# Side-chain changes in a minibinder against NATD1

The target was the protein NATD1: ETARIKTMRPSSLVTSPPDSRPAVVMAQAAQMNVLDINTPLRVEHDKKRRQFNIRLNGSHDRAVLLYEYVGKKTVDLQHTEVPEAYRGREIAKHLAKAAMDFVVEEDLKAHLTCWYIQKYVKENPHPHYLEHILH

The starting design was a 64-residue minibinder: NNMSEEEVEELRRRLREKFYSYMISDFRQEAGDPNYLLTDEEIRFMYANVYKAVEFEIKAALAQ

This is the structural model for those sequences.
């Protein structure tokens, strides 16, 4: 296991401003409600770094989705990384959704290099997503 | 050739990514700018050629 997440950690200084509730309460709420779709995970979109990220437990743990512009109205959704402790727990779904919503909202075309986003779209083949995906 | 439909689709996906990446790099090298943004016309051209190249390679692979 290697921390091949160095490109995913450039936002270690970028912290979500959670409310000031105690960390124990927040951790328990996140633990109890991670799979609860009514408890929103906070997806931040850093347009300067061209990434979506979710601050997980503490300021060190972030899940990220990286993209690049390949044309003024075309992006390549390149990579999704979720810390090992949180894998398989629907964290990446929130990143993929935010990325596809961004693509739709900005009327972009998207190339899907990332395996996870390809899977996400295959499992959620909404017409408004599909019309923005390059084949 | 013994490729299943799933194997063909995976090969198609790999080839598309390979040719897509190659053409992006070629545009950027020609522009002398690793961050060059392709025009809509260049993107359309790229995808038409990627499609043709991928289908040609798929046919060749199935003919083995």
């Amino acid at each position: 296991e290697t921390a091949r997440i160095k490109t995913m950690r450039p936002s270690s200084l970028v912290t979500s401003p959670p409310d000031s509730r105690p960390a124990v309460v927040m951790a328990q709420a996140a633990q109890m409600n991670v799979l609860d779709i009514n408890t929103p995970l906070r997806v931040e979109h850093d347009k300067k770094r061209r990434q979506f990220n979710i601050r997980l437990n503490g300021s060190h743990d972030r899940a990220v989705l990286l993209y690049e512009y390949v044309g003024k109205k075309t992006v390549d959704l390149q990579h999704t990384e979720v810390p090992e402790a949180y894998r398989g727990r629907e964290i990446a779904k929130h990143l993929a959704k935010a990325a596809m919503d961004f693509v739709v909202e900005e009327d972009l075309k998207a190339h899907l290099t990332c395996w996870y986003i390809q899977k996400y779209v295959k499992e959620n083949p909404h017409p408004h997503y599909l019309e923005h995906i390059l084949h | 050739n013994n490729m299943s439909e799933e194997e063909v689709e995976e090969l198609r996906r790999r080839l598309r990514e390979k040719f897509y990446s190659y053409m992006i790099s070629d545009f950027r090298q020609e522009a002398g700018d690793p961050n060059y943004l392709l025009t809509d016309e260049e993107i359309r051209f790229m995808y038409a050629n990627v499609y043709k190249a991928v289908e040609f390679e798929i046919k060749a692979a199935l003919a083995q």

The site ran from a target strand carrying Y69, V70 and G71, across strand residues T74 and H111, to T113 in a loop and W115 in a helix. The binder faced it with two helices and their connecting loop. All structures and binding outcomes here were computed, not measured. Each round altered the template, meaning the best design so far.

## Round 1: R14E and Y20I

For the R14E and Y20I variant, predicted binding improved greatly. In binder helix 1, Y20 had rested against target H111, whereas the smaller I20 lay against T113. The pose shifted: binder R28 formed a salt bridge with target E68, and binder Y47 and Y51 gained hydrogen bonds to target D76 and H111, respectively.

Removing the ring may have let the binder settle differently. Position 14 made no steady contact in either form, but neither change was tested alone. Both entered the template.

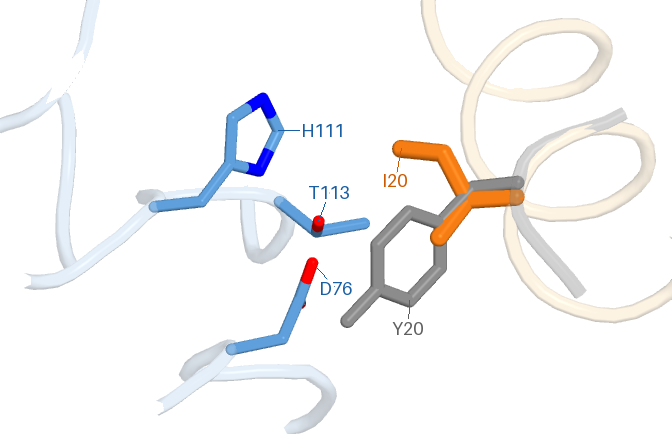
Y20I beside target D76, H111 and T113, with the old side chain gray, the new one orange and target residues blue. Only one of the repeated predictions is pictured each time, with dashes for its possible hydrogen bonds; the discussion ignores those that don't recur across predictions.

## Round 2: R13S

With R13S, the modelled complex seemed more tightly bound. In helix 1, arginine had leaned on target W115. Serine kept that contact and added hydrogen bonds to the backbone of T113 and W115, suggesting that a short polar side chain could approach the main chain closely. As the pose shifted, binder E9 met target W115 and binder E17 met target Q78. R13S was carried forward.

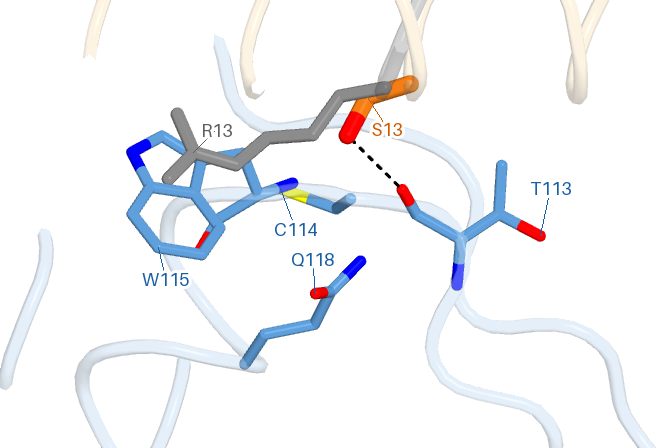
R13S beside target T113, C114, W115 and Q118.

## Round 3: S13L and E57S

The binder was altered by S13L and E57S, and its predicted grip loosened sharply. Leucine still touched target W115 but had no hydroxyl for the backbone hydrogen bonds. Binder E9, E17 and M46 also lost packing contacts. Position 57, in helix 2, had no steady contact before or after, so S13L was the likelier cause, although it was not isolated. The template was retained.

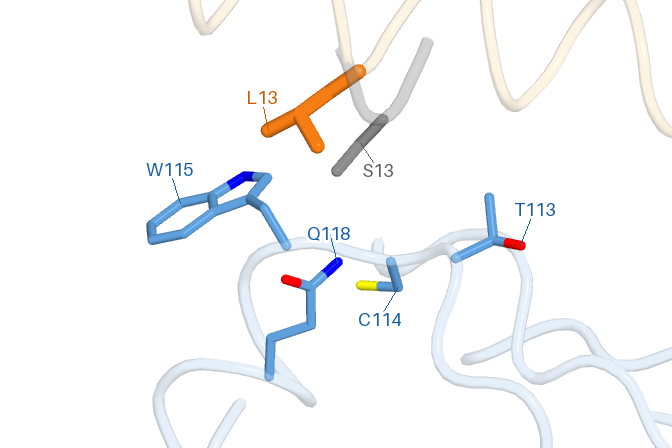
S13L beside target T113, C114, W115 and Q118.

## Round 4: R28Y

Were the binder to take on R28Y, the expected result would be a large loss of binding. R28, in helix 1, had paired with target E68, and a neutral tyrosine could not replace that charge attraction. The variant could not be placed reliably, leaving its contacts unknown, and it was set aside.

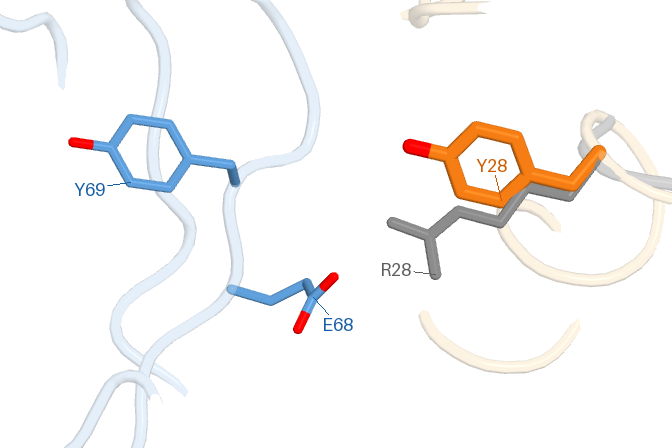
R28Y overlaid on the template's pose, near target E68 and Y69.

## Round 5: M46W

M46W was predicted to impair binding. The flexible methionine in helix 2 had packed against target V70, while tryptophan found no steady partner. The pose shifted, and binder E17 lost contact with target Q78. The rigid ring probably fitted poorly beside V70, and the template kept M46.

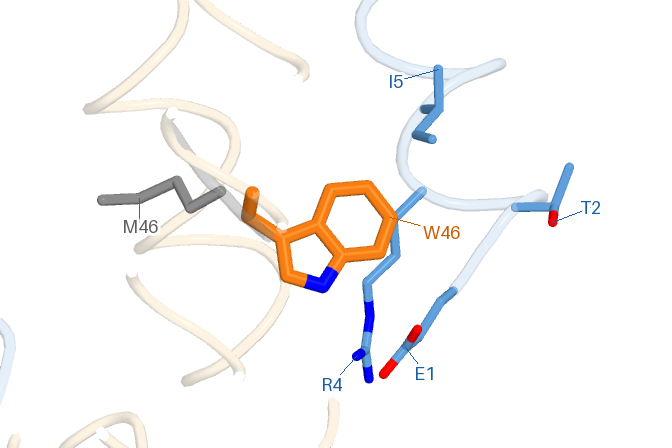
M46W with target E1, T2, R4 and I5.

## Round 6: E14W

For the E14W variant, predicted binding persisted essentially unchanged. Although the pose moved, neither side chain at this helix 1 position engaged the target steadily, so the added hydrophobic surface apparently went unused. E14 stayed.

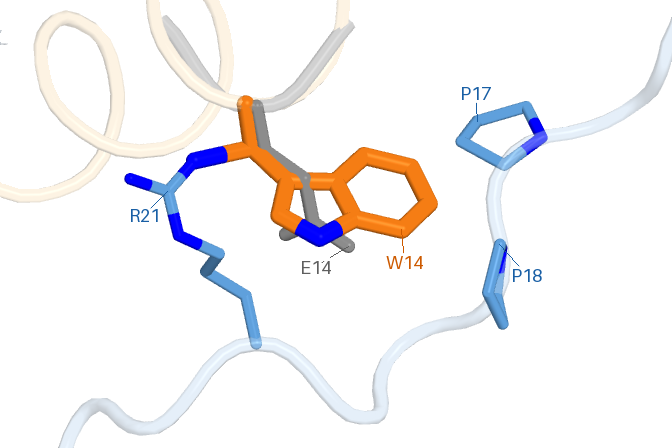
E14W with target P17, P18 and R21.

## Round 7: E9Y

With E9Y, the modelled complex seemed more loosely bound. Glutamate and tyrosine both packed against target W115 from helix 1. The pose shifted, but the contacts did not explain the loss. The template kept E9.

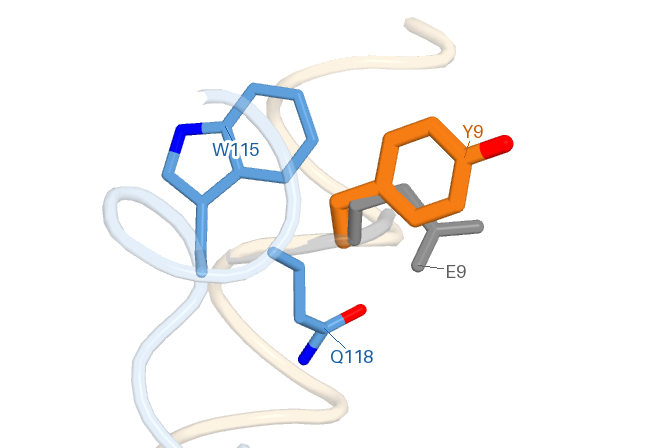
E9Y beside target W115 and Q118.

## Round 8: I24L

The change I24L tightened the binder's predicted grip. Both isomers lay against target V70 from helix 1, and binder R28 regained a hydrogen bond to the backbone of target Y69 that had disappeared in round 2. Leucine branches farther from the main chain and generally suits helices better, which may have eased the local fit. I24L joined the template.

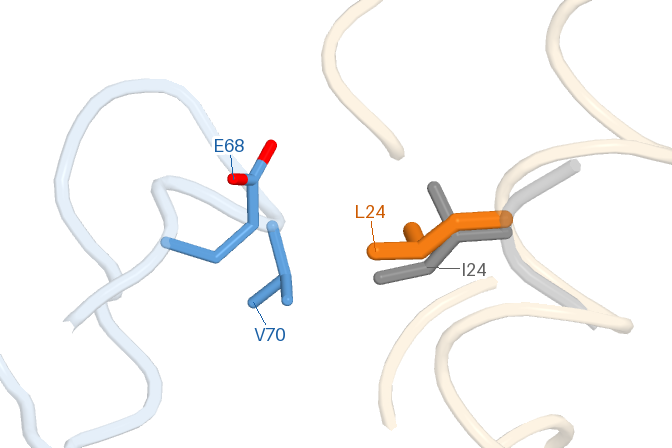
I24L beside target E68 and V70.

## Round 9: Y47N

Were the binder to adopt Y47N, predicted binding would fall steeply. From helix 2, tyrosine had hydrogen-bonded to target D76 while resting against H111. Asparagine hydrogen-bonded to H111 instead, and binder Y51 lost its own bond to that residue. In the shifted pose, new bonds from binder R16 to target H111 and T113 did not compensate. Tyrosine's reach and ring surface probably both mattered, and Y47 stayed.

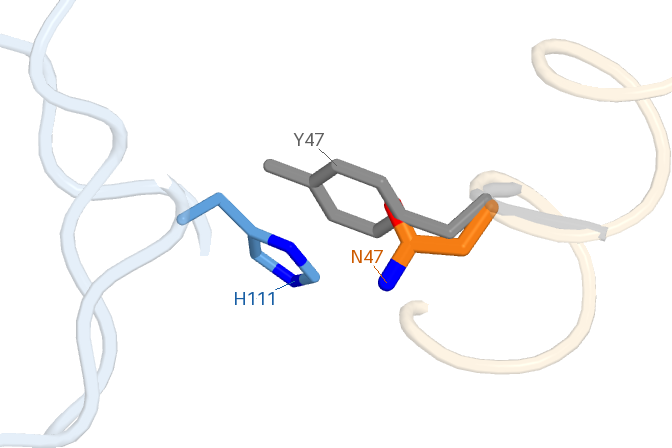
Y47N beside target H111.

## Round 10: E6W and E17Y

Together, E6W and E17Y made little difference to predicted binding. In helix 1, E6 had only grazed target W115, and W6 had no steady contact. Y17 preserved the packing against target Q78 and H79 but lost the hydrogen bond to H79. The pose shifted, adding packing by binder S13 and I20, so gains and losses may have cancelled. Neither change was kept.

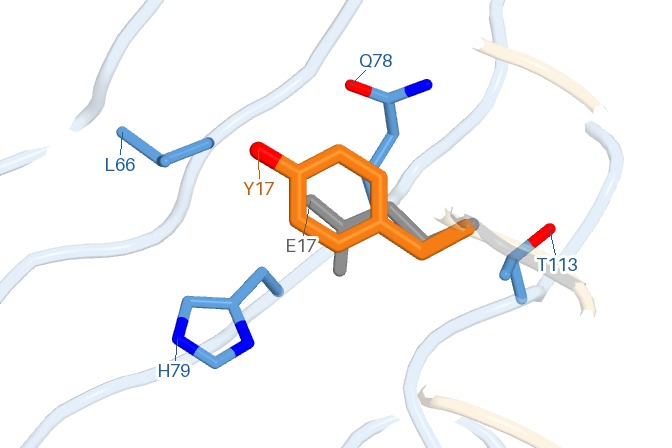
E17Y with target L66, Q78, H79 and T113.

## Round 11: E17P

For the E17P variant, predicted binding deteriorated. Proline touched target T113 in place of Q78 and H79, and the pose moved. Binder S13 lost its hydrogen bonds to the target backbone, and binder E9 left target W115. Lacking an amide hydrogen, proline may have distorted helix 1 and displaced these neighbours. The change was dropped.

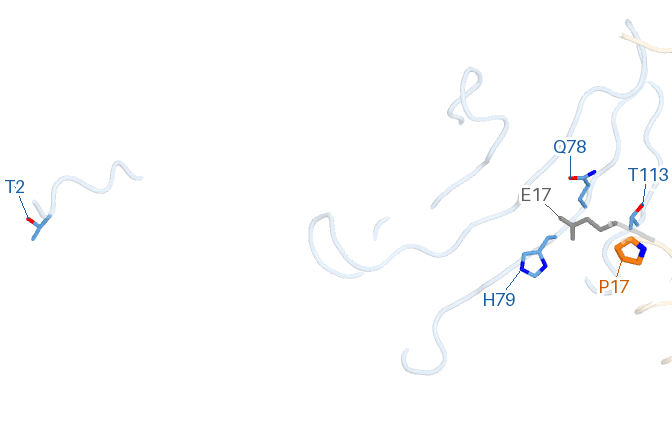
E17P with target Q78, H79 and T113.

## Round 12: E17D

With E17D, the modelled complex seemed about as tightly bound. The shorter aspartate gave up glutamate's hydrogen bond to target H79 and only brushed Q78 and T113. This suggested that the contacts of binder E17 contributed little, consistent with proline having acted through the helix backbone. The template kept E17.

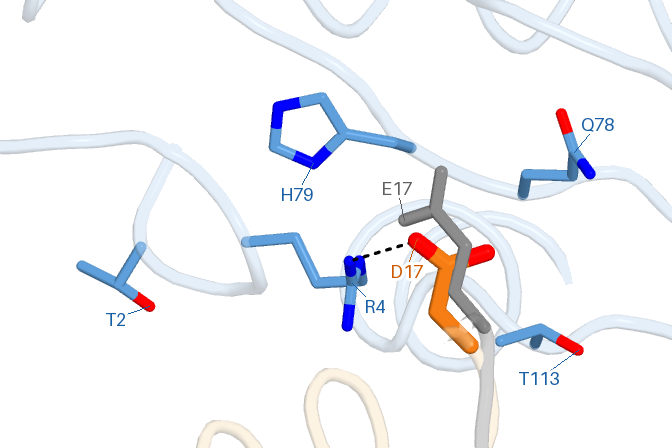
E17D with target Q78, H79 and T113.

## Round 13: R28F

The binder was altered by R28F, and its predicted grip became far looser. Arginine had supplied the salt bridge to target E68 and the hydrogen bond to the Y69 backbone, and a phenyl ring could provide neither. As with tyrosine, no dependable pose emerged. R28 stayed.

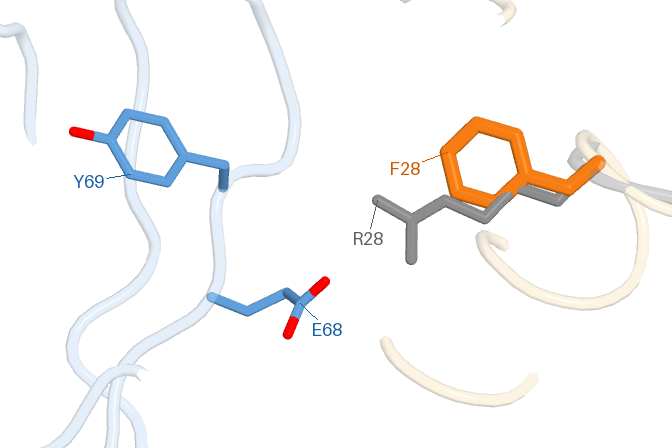
R28F overlaid on the template's pose, near target E68 and Y69.

## Round 14: L38I and I43W

Were the binder to take on L38I and I43W, a large loss of binding would be expected. Its loop residue L38 had formed a main-chain hydrogen bond with the backbone of target V70, while I43 in helix 2 had packed against target V70 and T74. The variant's placement was too uncertain to assign contacts. Tryptophan may have crowded the strands, or isoleucine may have strained the loop, but the effects could not be separated. Both changes were dropped.

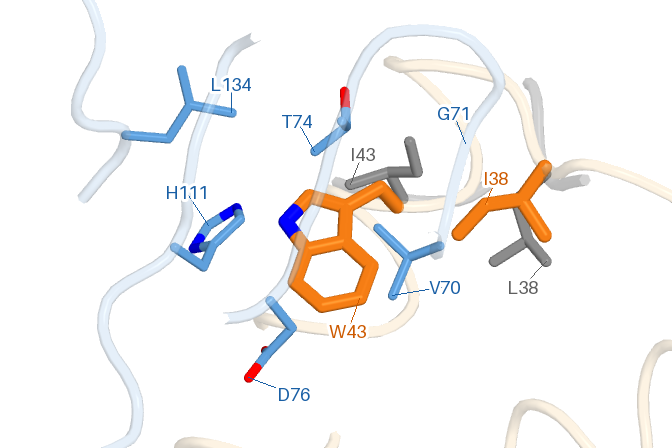
L38I and I43W overlaid on the template's pose, near target V70, G71, T74 and D76.

## Round 15: L37V

L37V made no appreciable difference to predicted binding. In the binder's loop, leucine had covered target Y69, G71 and K72. The shorter valine, in a shifted pose, retained G71 and K72, implying that the packing against Y69 was dispensable. The template kept L37.

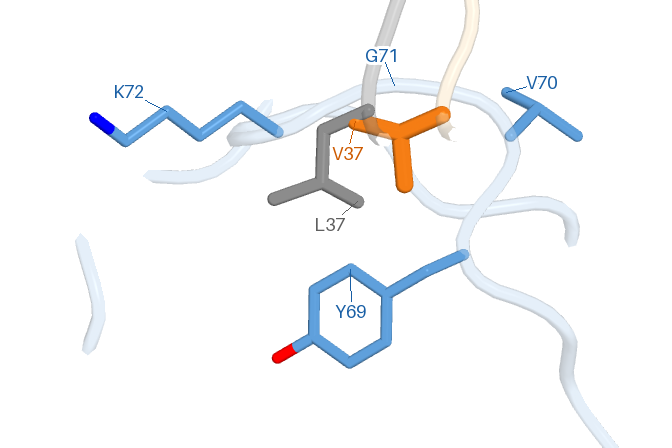
L37V beside target Y69, V70, G71 and K72.

## Round 16: E17N and Y47R

For the E17N and Y47R variant, predicted binding deteriorated severely. Binder E17 had contacted target Q78 and H79, and binder Y47 had spanned target D76 and H111, but the variant had no reliable pose for comparison. Since position 17 had tolerated aspartate and position 47 had been sensitive, losing the tyrosine was the more plausible cause, though Y47R was not tested alone. Neither change was kept.

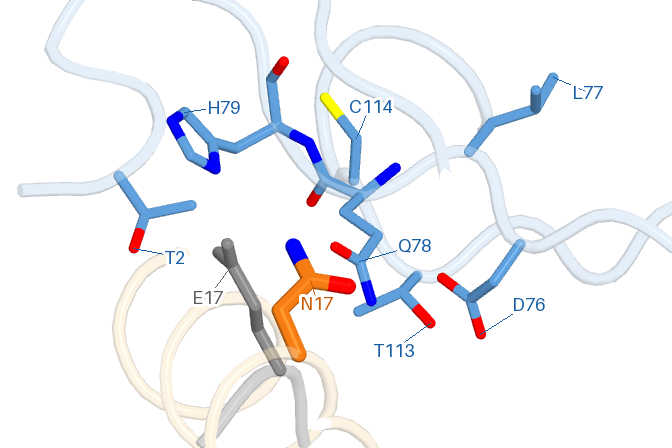
E17N overlaid on the template's pose, near target D76, Q78, H79 and T113.

## The resulting design

The best design was the template from round 8, carrying R13S, R14E, Y20I and I24L. It was predicted to bind far better than the start, and its interface was modelled with confidence.

Its sequence was: NNMSEEEVEELRSELREKFISYMLSDFRQEAGDPNYLLTDEEIRFMYANVYKAVEFEIKAALAQ

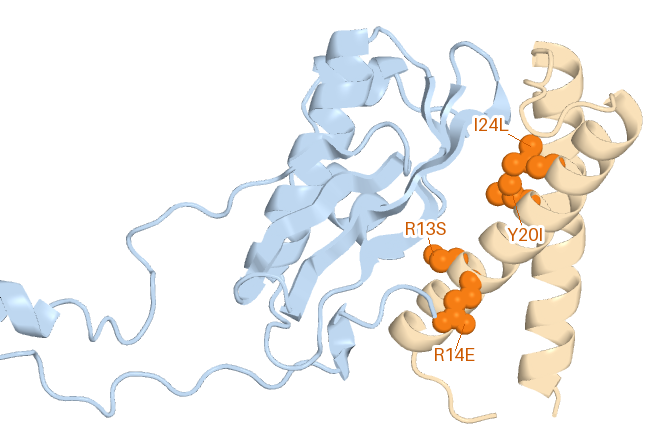
The final complex, with the target pale blue, the binder pale orange and side chains that differ from the start as orange spheres.

## What the predictions favored

Along the target strand from E68 to V70, the predictions favored a binder with arginine at 28 for charge pairing and a backbone hydrogen bond. Binder L24, I43 and M46 supplied moderately sized hydrophobic side chains around target V70, while the main chain of binder L38 bonded to its backbone.

Across the middle of the site, they favored tyrosine at binder position 47, reaching target D76 and H111, with binder Y51 also bonding to H111. Isoleucine at 20 was favored over tyrosine, though only tested alongside R14E. Near target T113 and W115, the preferred binder residues were a small hydrogen-bonding serine at 13 and glutamate over tyrosine at 9.

Binder positions 14, 17 and 37 allowed some variation. The predictions argued against aromatic rings at 28, tryptophan at 46, proline at 17 and loss of the tyrosine at 47. On the weaker evidence of paired changes, they also disfavored leucine at 13 and the combination of L38I with I43W.